# A nanobody against a DUF3343 protein

How can a binder cover greasy side chains without stranding the charges beside them? This site on a DUF3343 domain-containing protein from unclassified Bacillota poses that problem: a helix, strands and a loop bring hydrophobic residues together with lysine, aspartate and arginines. All structures and binding effects here come from a prediction model, so they are presumably reasonable estimates but are not measurements.

Target sequence: MERYLLVARSITHAQQMMKVLDRAGIRTRVLRASAELTGRGCGYTLEVAERNYAAAIRRLQDAQVEPVKIVRR

Starting nanobody: QVQLVEYGGGSVQAGGYLRLSCVASGSTSSIQRMGWYRQAPGKERELVASISVVGYIKYADSVKGRFTISRDNAKNTVYLQMNSLKPEDTAVYYCAAWLSDSRNPDYWGQGTQVTVSS

Numbering is sequential along each chain, not an antibody scheme. Every substitution is in the binder, and each mutant is compared with the parent, the best design so far.

## CDR2 and the hydrophobic patch

The first mutant combines Val53Phe and Val54Gln. Val53 rests on target Val30, while Val54 nestles among target Ile11, Ala14, Gln15, Met18, Val30 and Tyr44, its backbone hydrogen bonding to Gln15. Predicted binding is greatly diminished, and the model cannot place the binder reliably. Bulk at 53 or polarity at 54 could be responsible.

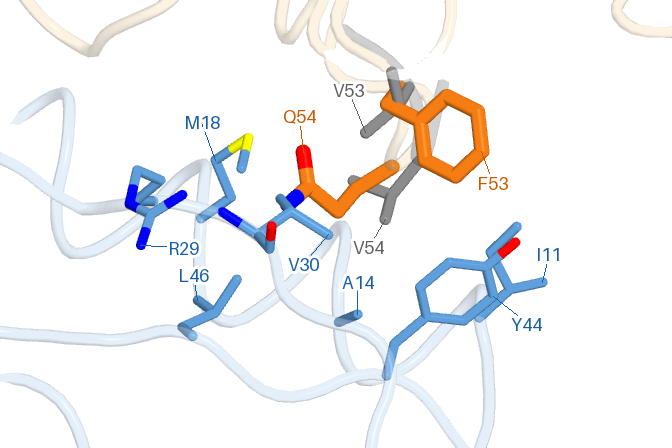
Val53Phe and Val54Gln on the parent's pose near target Met18, Val30 and Tyr44, with old side chains gray, new ones orange and target residues blue. Only one of the repeated predictions is pictured each time, with dashes for its possible hydrogen bonds; the discussion ignores those that don't recur across predictions.

Val53Leu lengthens the side chain lying on target Val30. Under this substitution, predicted binding is worse. Leucine keeps that contact and reaches target Tyr44, so extra contact is no guarantee of improvement. Compact, β-branched valine may simply fit better.

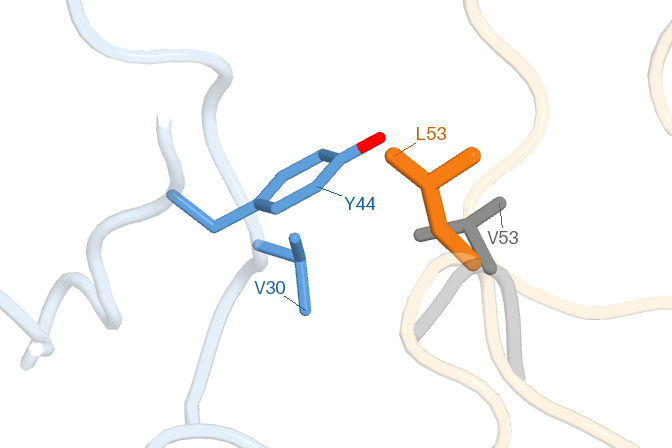
Val53Leu beside target Val30 and Tyr44.

## The helix face and the strand edge

Ser52Tyr replaces a residue that grazes target Met18. With it comes Asp101Ser in CDR3, where aspartate lies against target Arg27 and Thr28 and hydrogen bonds to the Thr28 backbone. The pair leaves predicted affinity about as it is. Tyr52 covers Met18 and hydrogen bonds to target Asp22, and Ser101 adds a backbone-to-backbone bond with Thr28. However, the Arg27 contact goes, and Val54 loses target Ile11. Gains and losses may cancel.

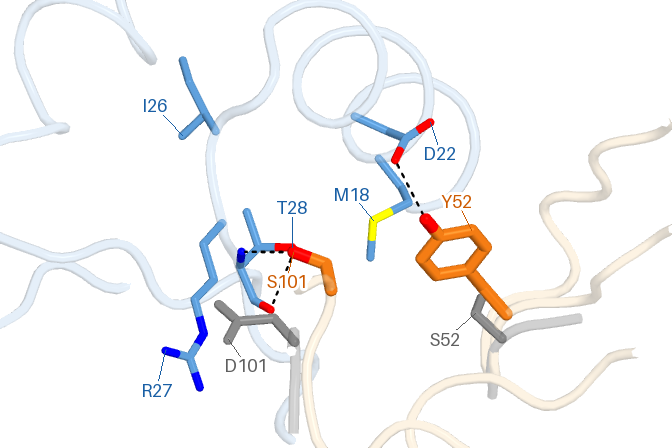
Ser52Tyr and Asp101Ser with target Met18, Asp22, Arg27 and Thr28.

Lys58His replaces the lysine that forms a salt bridge with target Asp22. Judged against the parent, it gives much weaker predicted binding, with no dependable pose. Histidine is shorter and mostly uncharged at neutral pH, so it probably cannot sustain the ion pair.

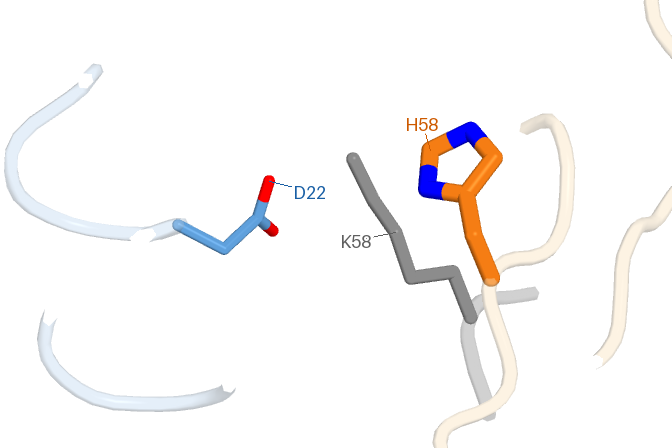
Lys58His beside target Asp22.

The next mutant joins Lys58His to Asp101Ser, altering the contacts with target Asp22, Arg27 and Thr28. Modelled binding is sharply diminished and the pose uncertain. The histidine does this alone, and serine evidently offers no rescue.

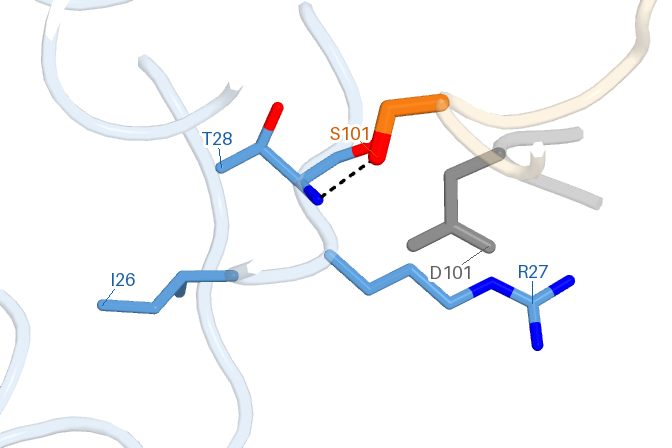
Asp101Ser near target Ile26, Arg27 and Thr28.

Gln32Asp and Ser52Asp introduce two acids. Gln32, in CDR1, leans on target Arg29 and hydrogen bonds to the target's Val30 backbone, while Ser52 brushes target Met18. With both changes, predicted binding is far worse, and no convincing complex emerges. Asp32 may be too short for the hydrogen bond, or Asp52 may put charge against the methionine and too near target Asp22.

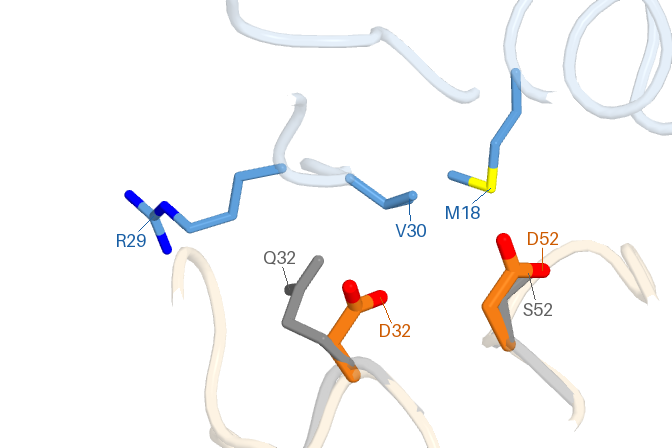
Gln32Asp and Ser52Asp on the parent's pose, near target Met18, Arg29 and Val30.

Tyr56His shrinks a ring that lies across target Met18 and Lys19 and both touches and hydrogen bonds to Asp22. This greatly weakens predicted affinity and leaves the pose unresolved. Histidine likely lacks the reach to cover the helix and meet the carboxylate at once.

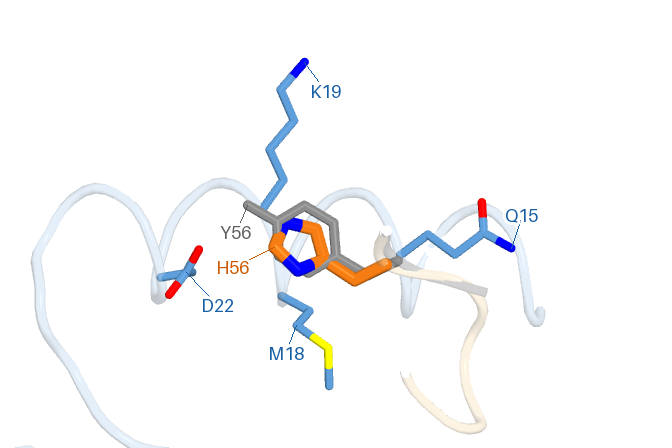
Tyr56His on the parent's pose, near target Met18, Lys19 and Asp22.

Ser52Leu and Asp101His enlarge the residues beside target Met18 and target Arg27 and Thr28, respectively. Relative to the parent, computed binding falls steeply, with no trustworthy pose. The larger tyrosine was accommodated at 52 in an earlier pair, so size alone there is an unlikely cause. Leucine's branching or histidine's ring might fit poorly.

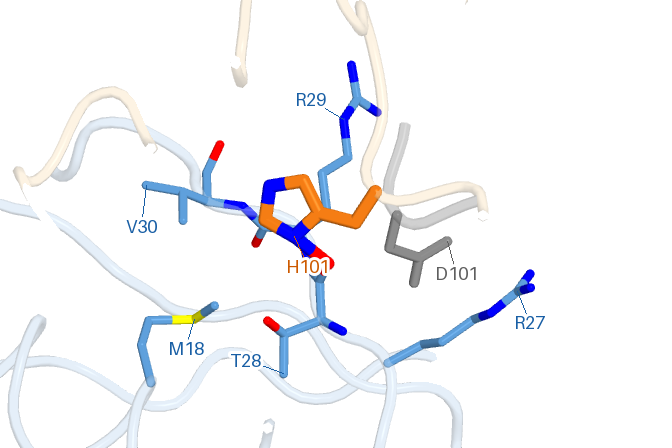
Asp101His near target Met18, Arg27, Thr28 and Arg29.

Gly55Leu adds a side chain where glycine skims target Gln15, and Asp101Asn neutralizes the acid beside target Arg27 and Thr28. This mutant has enhanced predicted binding and becomes the parent. Leu55 still only skims Gln15. Asn101 contacts target Met18 and hydrogen bonds to Thr28, including backbone to backbone. Binder Ser100 gains target Arg27 and Arg29, and Ser102 gains Arg27, although Val54 loses target Ala14. A neutral amide may seat CDR3 better, but neither substitution is tested alone.

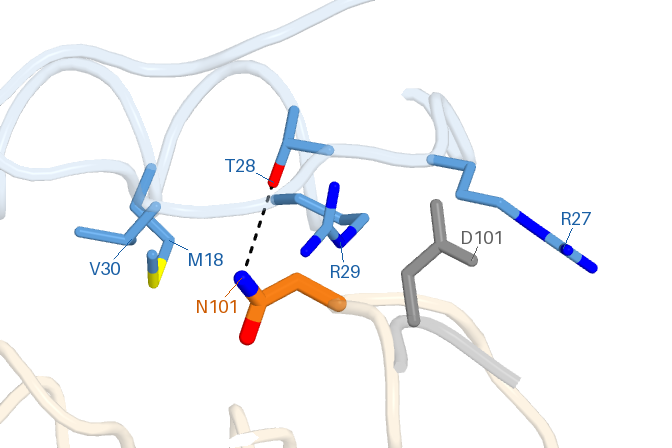
Asp101Asn with target Met18, Arg27, Thr28 and Arg29.

## CDR2 and the CDR3 rim

Leu55Ala trims the residue skimming target Gln15, and Ser102Asn changes one resting on target Arg27. Under these substitutions, predicted binding is worse. Both contacts persist, so they do not explain the decline.

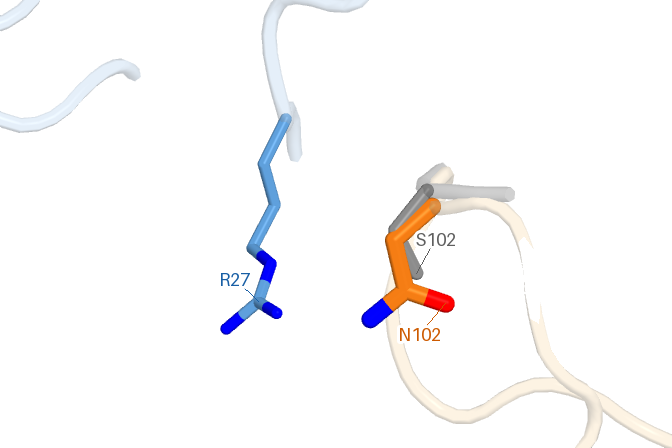
Ser102Asn beside target Arg27.

Val53Gly and Leu99Gly remove side chains that, respectively, sit on target Val30 and graze target Arg29. The pair severely weakens predicted affinity, and the binder's placement becomes unreliable. Lost packing and floppier loops are both plausible causes.

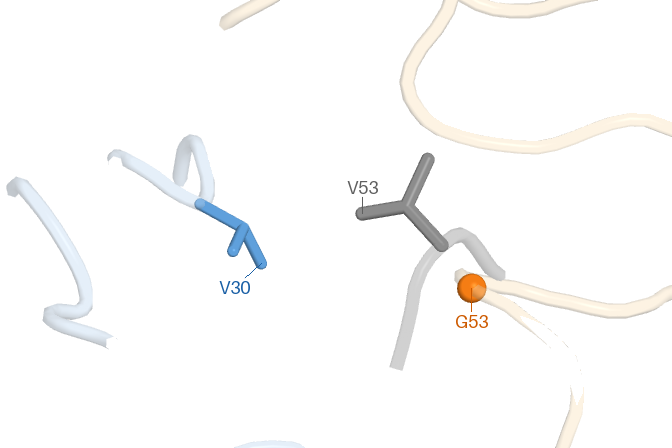
Val53Gly on the parent's pose, beside target Val30.

Val54Thr puts a hydroxyl into the target's hydrophobic patch, while Asn101Val removes the amide beside target Met18 and Thr28. Against the parent, modelled binding is far poorer, with no credible pose. Burying a polar group could be costly, as could losing asparagine's hydrogen bonding.

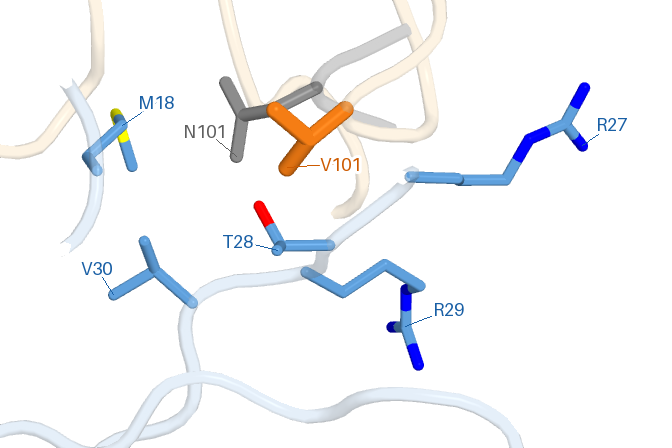
Asn101Val on the parent's pose, near target Met18, Arg27 and Thr28.

Ser102Tyr places an aromatic ring where serine touches target Arg27. The mutant shows enhanced predicted binding and is the new parent. Tyr102 reaches target Gly25 as well as Arg27. Binder Ser100 now hydrogen bonds to Arg27, and Asn101 gains a bond to the target's Thr28 backbone. The broad ring probably covers the target loop and steadies its own neighbors.

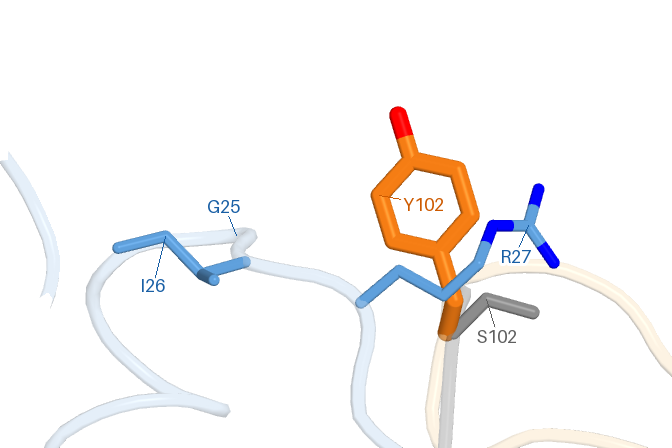
Ser102Tyr with target Gly25, Ile26 and Arg27.

## Across the three loops

Tyr56Ala removes the ring on target Met18, Lys19 and Asp22, and Tyr102Phe takes the hydroxyl from the ring on target Gly25 and Arg27. Under this pair, predicted binding is much worse and the pose doubtful. Given the histidine result, losing Tyr56 is the likelier cause, leaving the value of the Tyr102 hydroxyl unknown.

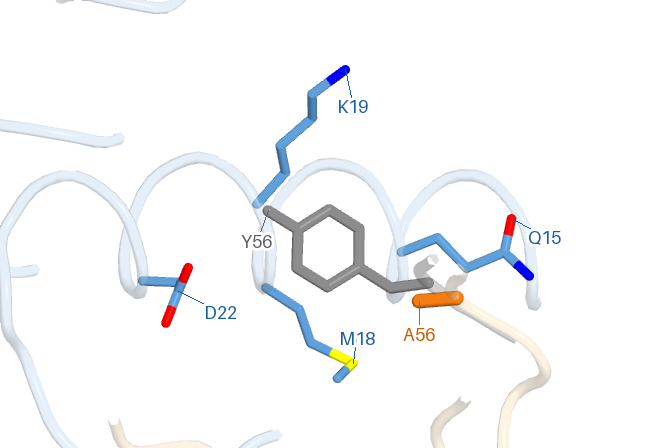
Tyr56Ala near target Met18, Lys19 and Asp22.

Arg33Gly removes a CDR1 side chain that brushes target Met18 and Asp22. Ser100Asp alters the serine that touches target Arg27 and Arg29 and hydrogen bonds to the former. Together they markedly weaken predicted affinity. Gly33 makes no lasting contact, Asp100 only grazes Arg27, and Asn101 loses Met18. An acid near arginines does not ensure a salt bridge, though losing Arg33's charge or its support of the loops may also matter.

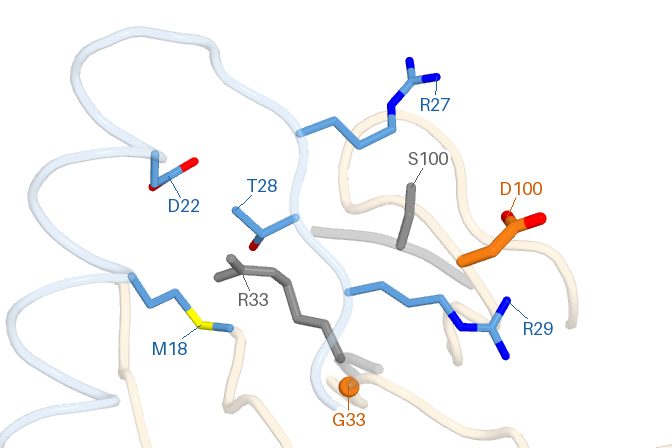
Arg33Gly and Ser100Asp with target Met18, Asp22, Arg27 and Arg29.

Val54Trp enlarges the valine in the hydrophobic patch, and Tyr102Glu replaces the ring on target Gly25 and Arg27 with an acid. Compared with the parent, computed binding is greatly diminished, and no reliable pose appears. Tryptophan may overfill the patch, while glutamate gives up the ring's broad surface.

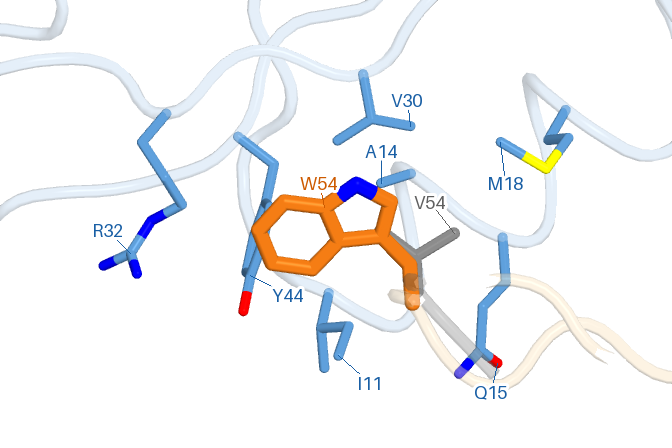
Val54Trp on the parent's pose, among target Ile11, Gln15, Met18, Val30 and Tyr44.

## The whole interface

The best design carries Gly55Leu, Asp101Asn and Ser102Tyr. It is predicted to bind far better than the starting nanobody, with a confidently modelled interface.

Final sequence: QVQLVEYGGGSVQAGGYLRLSCVASGSTSSIQRMGWYRQAPGKERELVASISVVLYIKYADSVKGRFTISRDNAKNTVYLQMNSLKPEDTAVYYCAAWLSNYRNPDYWGQGTQVTVSS

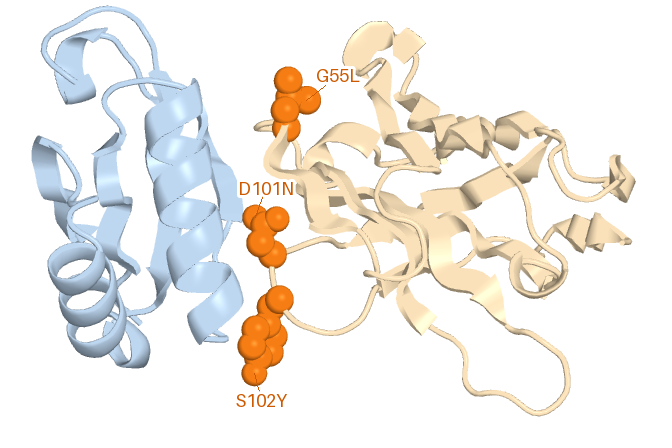
The final complex, with the target pale blue, the binder pale orange and the changed side chains as orange spheres.

The predictions favor compact valines at binder positions 53 and 54, against the hydrophobic patch around target Val30. On the target helix, they favor Tyr56 spanning Met18, Lys19 and Asp22, and Lys58 pairing with Asp22. Along the target's loop and strand, they favor neutral hydrogen bonders, Gln32, Ser100 and Asn101, with tyrosine at 102 over Gly25 and Arg27. Leu55 is carried along, its own contribution uncertain.

The clearest things to avoid are histidine at 56 or 58 and leucine at 53. On weaker evidence from paired substitutions, the predictions also disfavor bulky or polar replacements for the two valines, glycines in place of loop side chains, and new acids, even beside the target's arginines.